User: What is the target, and where does the binder sit on it?

Model: It is ribosomal RNA large subunit methyltransferase H. The site is a largely hydrophobic patch of helices and adjoining loops, bordered by charged residues. The structures and binding effects described here all come from computation rather than measurement.

User: Here are the sequences.

Target: MIRINLITVGKLKEKYWRDAAAEYSKRLGAFCKLEIVELNESRLSDSPSEKEIAAALENEAKAMKGYTDIKGAYNIAMCIEGKQLSSEKLSKKLSECGLNGFSTVNFIIGSSFGIAPEIKAKADLRLSMSEMTFPHQLARIMLLEQVYRAFQISANTRYHK

Starting minibinder, 63 residues: SEKKEEMKKALKEYVEEAKKNGSDDEKNEEAFKEFMRFMQEKDMLNPEMIPEFIEILPDLLFK

In silico complex, binder last:
């Protein structure tokens, strides 16, 4: 079974989001070893400077290196400038990771300020879900759904129509 | 079920509002909060119903 790490910043603040994440973790257990990693959220002012944002992103990048810098990890950075992939193409990408000897796939969701440039530059794939913005916690759950759908396609089910 | 149909109708309203707002983060966050308030008021914030709307969202947003 491939390992999937969902690397995120901050906690899910509502019980209904935590329950949704738990439900998707249960569903995904048939296909992968899922871990949801919640990095500590940086404390920033209401109008942080570029330097404050960069320092926060650098600290978050340091905190995730134990996941991103391991041998056999394929790193997918979630960012607006990334490529949009259909569910079929994402399914193919995950299958190819297994065939190419990657034991771990990391999906990296940054804070509302994004992901440190060094993490994006080193990522194996930069992926975008949409040009529209979503509330950050909703985006996390939507990504879990997209991963689940990708596995359902690989299992040749009717989930994705 | 009646609850699923009510949820789908409210979700479509959220999506149509979000499409009008485009990349306006404040308006889109408020529109989603209104949808979640509706879900809470109807006692629909449970492990069964949340995946139902999450499953539908990509189809409404992208197709």

Each mutant is compared with the template, the best design so far. What does I50Y do in the binder's third helix?

Model: I50 rests against target Y16 and A20. The change is predicted to be severely damaging. The mutant cannot be placed reliably, so its contacts are unknown; tyrosine may be too bulky here.

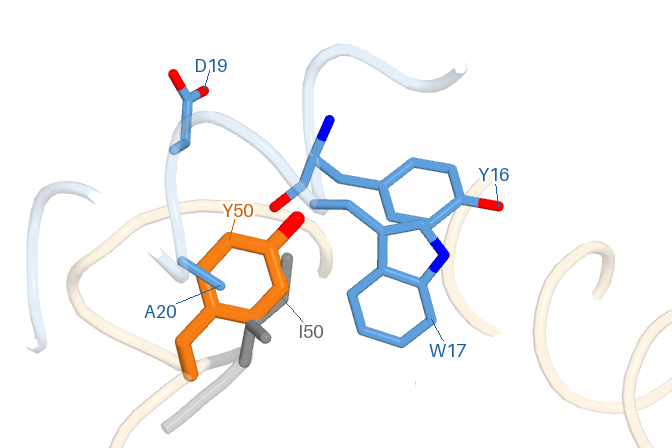
I50Y, laid onto the template's pose, appears near target Y16, W17, D19 and A20, with the old side chain gray, the new one orange and target residues blue. In every panel, a dashed line is a polar contact in that particular model; the discussion ignores those that don't recur across predictions.

User: What about I54M, one turn along?

Model: I54 nestles among target Y24, I141, M142 and E145. This mutant is a poorer predicted binder, with an uncertain pose. Methionine is also hydrophobic, so the pocket perhaps prefers isoleucine's branched, less flexible shape.

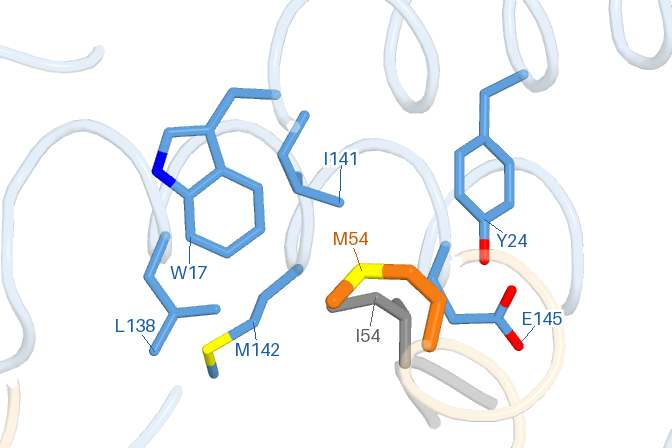
I54M is shown with target W17, Y24, L138, I141, M142 and E145.

User: And L57F with P58K, in the same helix?

Model: L57 contacts target L138 and M142, while P58 grazes target Q146 and R149. The pair is predicted to be damaging. F57 adds target F134, and K58 reaches M142 and Q146 but brings its positive charge near R149. Binder E55 trades its backbone hydrogen bond to R149 for a salt bridge and leaves target Y159. Crowding or repulsion could be responsible.

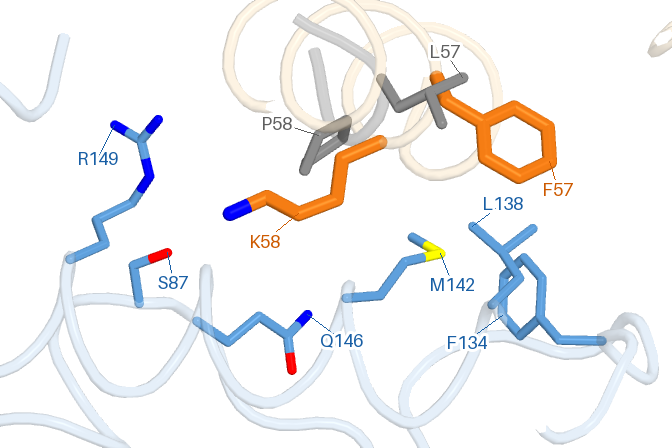
L57F and P58K are shown with target S87, F134, L138, M142, Q146 and R149.

User: What happens with L57E?

Model: It replaces the leucine lying against target L138 and M142, and gives a far poorer predicted binder. No dependable pose emerges. Burying a carboxylate among hydrophobic side chains is probably too costly.

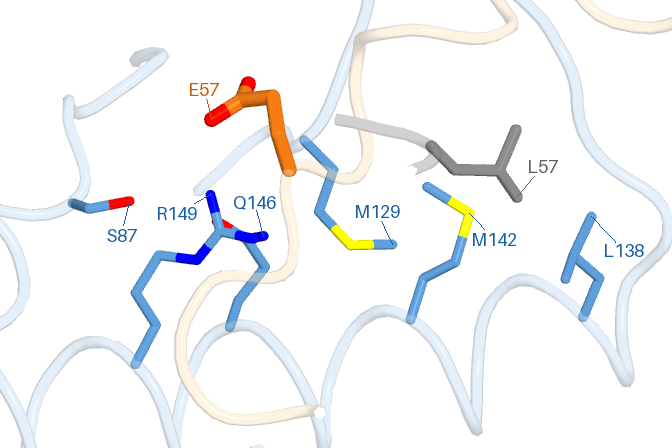
L57E, laid onto the template's pose, appears with target S87, M129, L138, M142, Q146 and R149.

User: How about K19L in the first helix?

Model: Binder K19 only brushes target M132. The change is predicted to be damaging, and the pose becomes uncertain. So faint a contact does not explain the result.

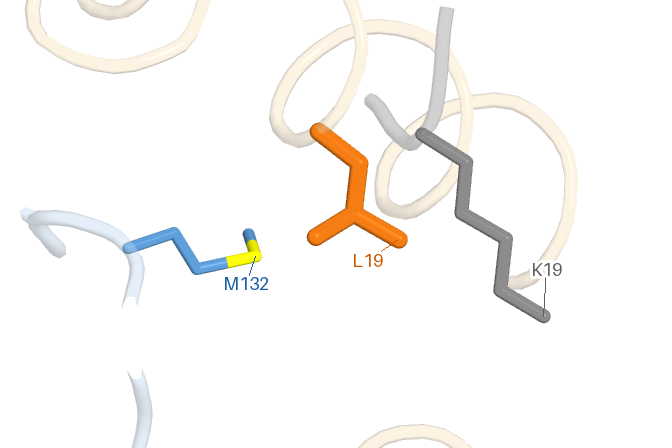
K19L is shown with target M132.

User: What of D59T with L61F, near the binder's C-terminus?

Model: D59 forms a salt bridge with target R149, and L61 leans on target M132 and F134. Together the changes are predicted to be tolerated, with no gain, so the template stays. T59 makes no lasting contact, while F61 keeps both partners. The bridge may be dispensable, or the ring may offset its loss.

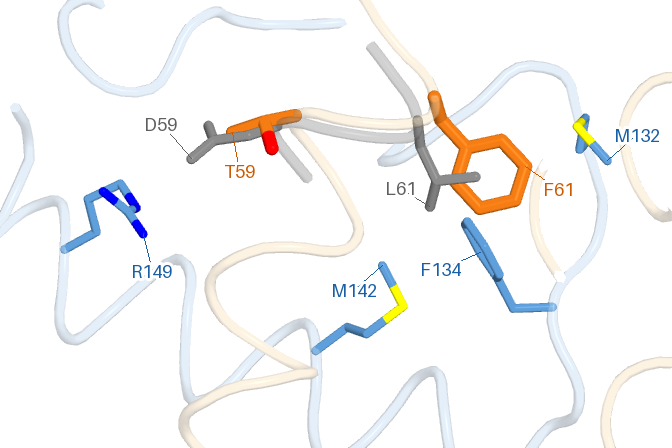
L61F and D59T are shown with target M132, F134, M142 and R149.

User: And F32L with F53M?

Model: F32, in the second helix, touches target W17, P135 and L138; F53, in the third, also meets W17. Predicted binding is about unchanged, and neither change is kept. L32 retains all three partners, M53 hardly reaches W17, and binder M36 gains contact with it. Other hydrophobic side chains can apparently stand in for these rings.

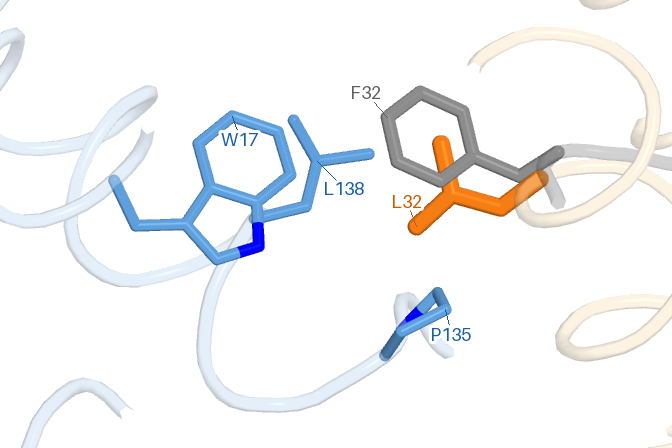
F32L is shown with target W17, P135 and L138.

User: What does P51I do?

Model: P51, early in the third helix, sits against target Y24 and R27. The mutant is a much better predicted binder and becomes the template. I51 contacts target E23 and Y24. Binder I50 gains target W17, P58 settles against target R149, and G22 forms a backbone-to-backbone hydrogen bond with target T133. Isoleucine offers more hydrophobic surface and restores a backbone NH, which may seat the helix better.

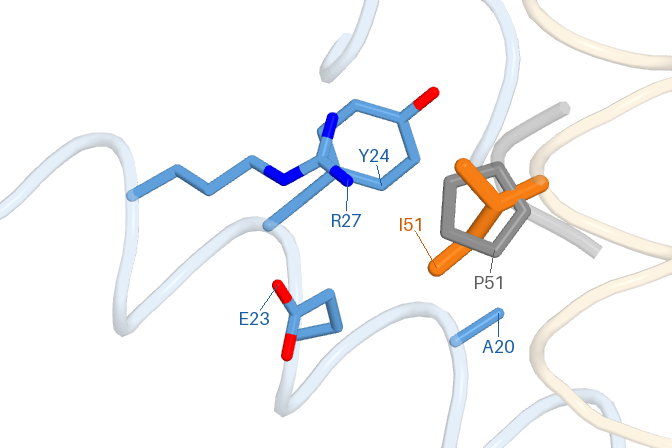
P51I is shown with target A20, E23, Y24 and R27.

User: And P58L?

Model: P58 now lies against target Q146 and R149. The change is predicted to be advantageous and joins the template. L58 keeps both and adds target M142 and E145. Binder F53 gains target L138 and F62 moves from target M129 to Q146, though I54 loses target Y24. Leucine probably fills more space and regularizes the helix, without the charge that lysine brought.

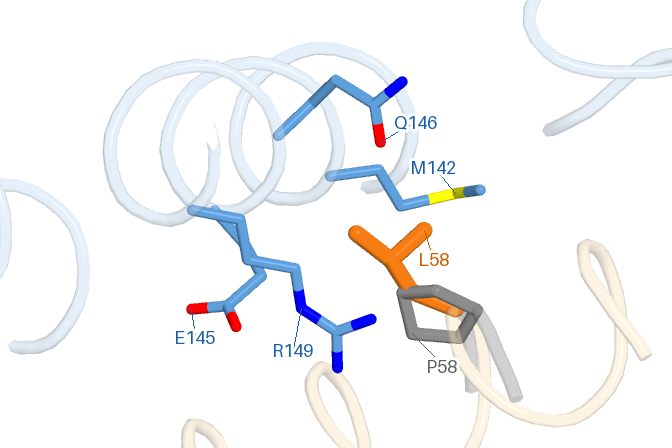
P58L is shown with target M142, E145, Q146 and R149.

User: What about reversing a charge with E55R?

Model: Binder E55 sits near the similarly charged target E145 and has a backbone hydrogen bond with target R149. The change is predicted to be tolerated, leaving the template as it is. R55 keeps that bond, lies against target Y159 and hydrogen-bonds to its side chain and backbone. It also puts positive charge near R149, which may cancel the benefit.

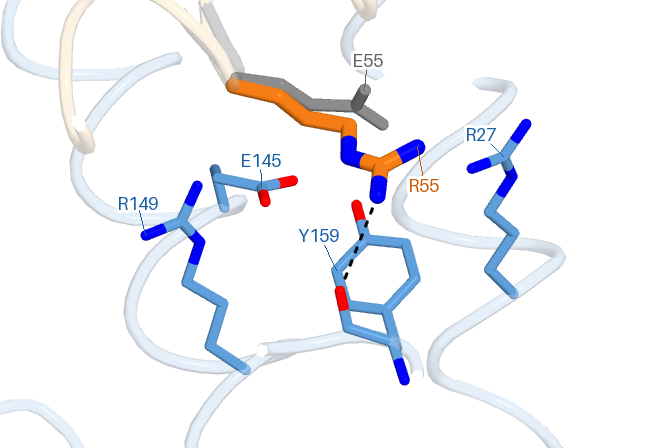
E55R is shown with target R27, E145, R149 and Y159.

User: And E55L with L57A?

Model: E55 has that bond to target R149, and L57 covers target L138 and M142. This pair makes a poorer predicted binder. L55 touches target E145 but lacks the bond, and A57 has no steady partner. Lost hydrophobic contact at 57 is a plausible cause, though the two effects cannot be separated.

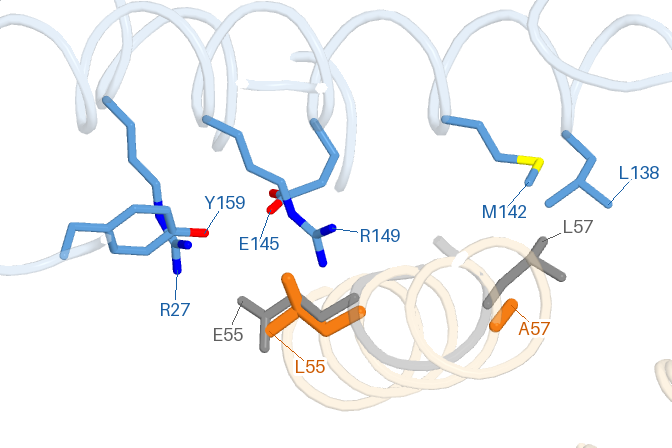
E55L and L57A are shown with target R27, L138, M142, E145, R149 and Y159.

User: How does L61M fare?

Model: L61 rests on target M132 and F134. Methionine is predicted to be tolerated, but is not adopted. It keeps F134 and exchanges M132 for target M142, seemingly an even trade.

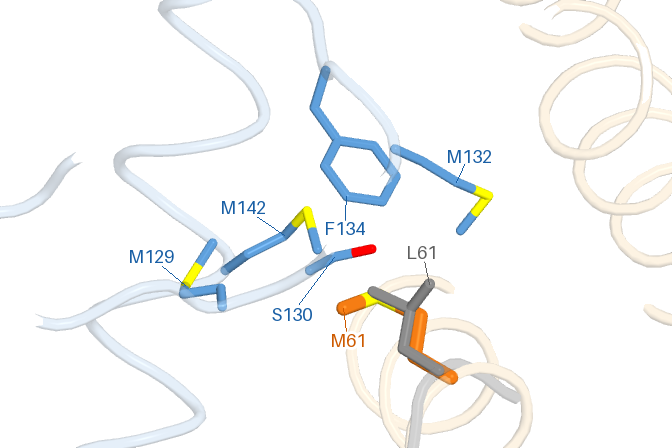
L61M is shown with target M129, S130, M132, F134 and M142.

User: What if F32L and E55R come together?

Model: F32 touches target W17, P135 and L138, while E55 lies near target E145 and bonds to R149. The combination is predicted to be advantageous, and both changes enter the template. L32 keeps P135 and L138. R55 contacts E145 and target Y159, hydrogen-bonds to the Y159 backbone and retains the R149 bond, despite their like charges. Binder Y14 gains L138 and E29 gains P135, while D25 lets go of target T133. Since E55R alone was neutral, the smaller L32 may let the helices settle differently, by itself or with help from R55.

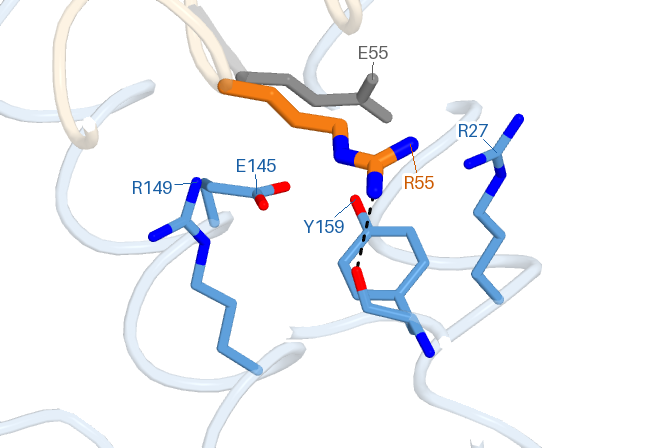
E55R is shown with target R27, E145, R149 and Y159.

User: What about L61V?

Model: In this template L61 contacts target F134. Predicted binding stays about level, so leucine remains. V61 touches target M132 and F134 and makes a backbone hydrogen bond with target S130, while binder F62 reaches target L85 and S86. This position seems to accept hydrophobic residues of several sizes.

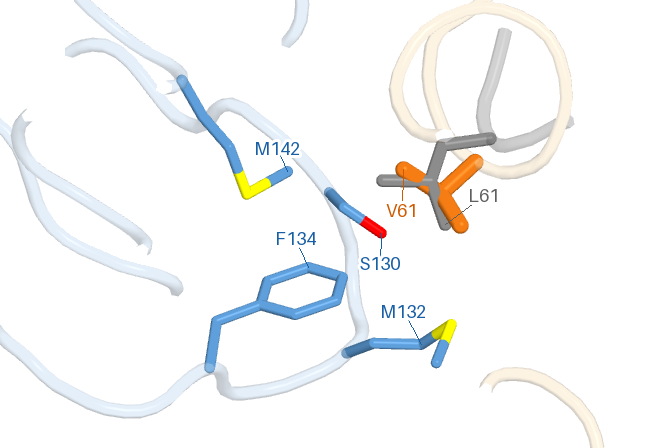
L61V is shown with target S130, M132, F134 and M142.

User: And the same substitution at 57, L57V?

Model: L57 still spans target L138 and M142. Here valine is predicted to be damaging. It only skims M142, so it is probably too short to fill the space.

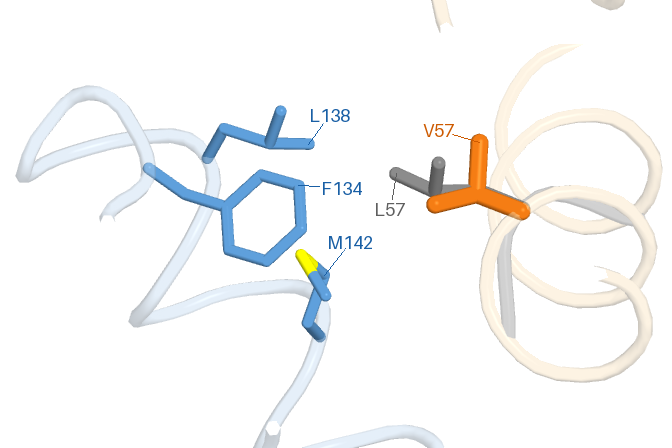
L57V is shown with target F134, L138 and M142.

User: What happens with S23P and M36H?

Model: Binder S23, in a loop, just grazes target T133, and M36, in the second helix, lies against target Y16 and W17. The mutant is a far poorer predicted binder. P23 still grazes T133, and H36 keeps both partners and adds a hydrogen bond to Y16, but binder G22 loses its bond to T133. Proline may distort the loop, or histidine may be too polar for the aromatic patch.

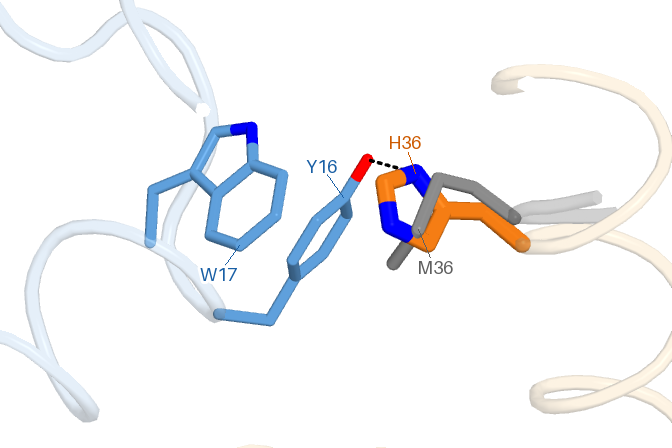
M36H is shown with target Y16 and W17.

User: Which design is best overall?

Model: The template carrying F32L, P51I, E55R and P58L. It is a far better predicted binder than the starting design, with a confidently modelled interface.

Its sequence is: SEKKEEMKKALKEYVEEAKKNGSDDEKNEEALKEFMRFMQEKDMLNPEMIIEFIRILLDLLFK

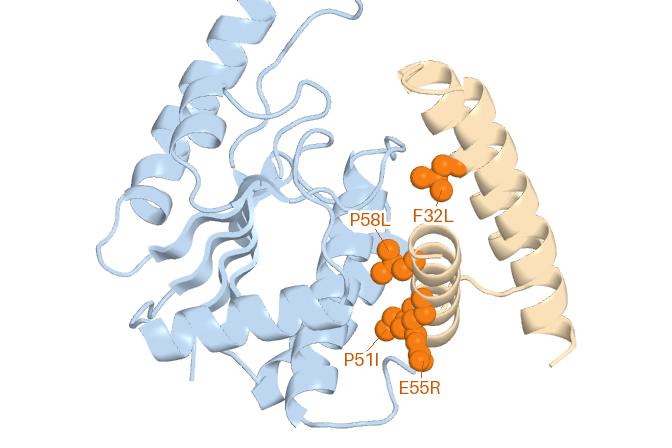
The final complex has the target in pale blue, the binder in pale orange and the side chains that differ from the start as orange spheres.

User: So what does this target want from a binder?

Model: The predictions favor a third helix with a well-fitted aliphatic face: isoleucines at 50 and 51 against target W17, A20, E23 and Y24, isoleucine at 54 against I141, M142 and E145, and leucines at 57 and 58 across L138, M142, Q146 and R149. Replacing the prolines at 51 and 58 helps, especially at 51.

Around that core, they favor leucine at 32 paired with arginine at 55, which reach target P135 and Y159 respectively. Binder M36 covers target Y16 and W17, and G22 hydrogen-bonds to target T133. Position 61 accepts several hydrophobic side chains.

They disfavor tyrosine at 50, methionine at 54, an acidic or shorter residue at 57, and leucine at 19. The pairs L57F with P58K, E55L with L57A, and S23P with M36H are also best avoided, though the blame within each is unresolved.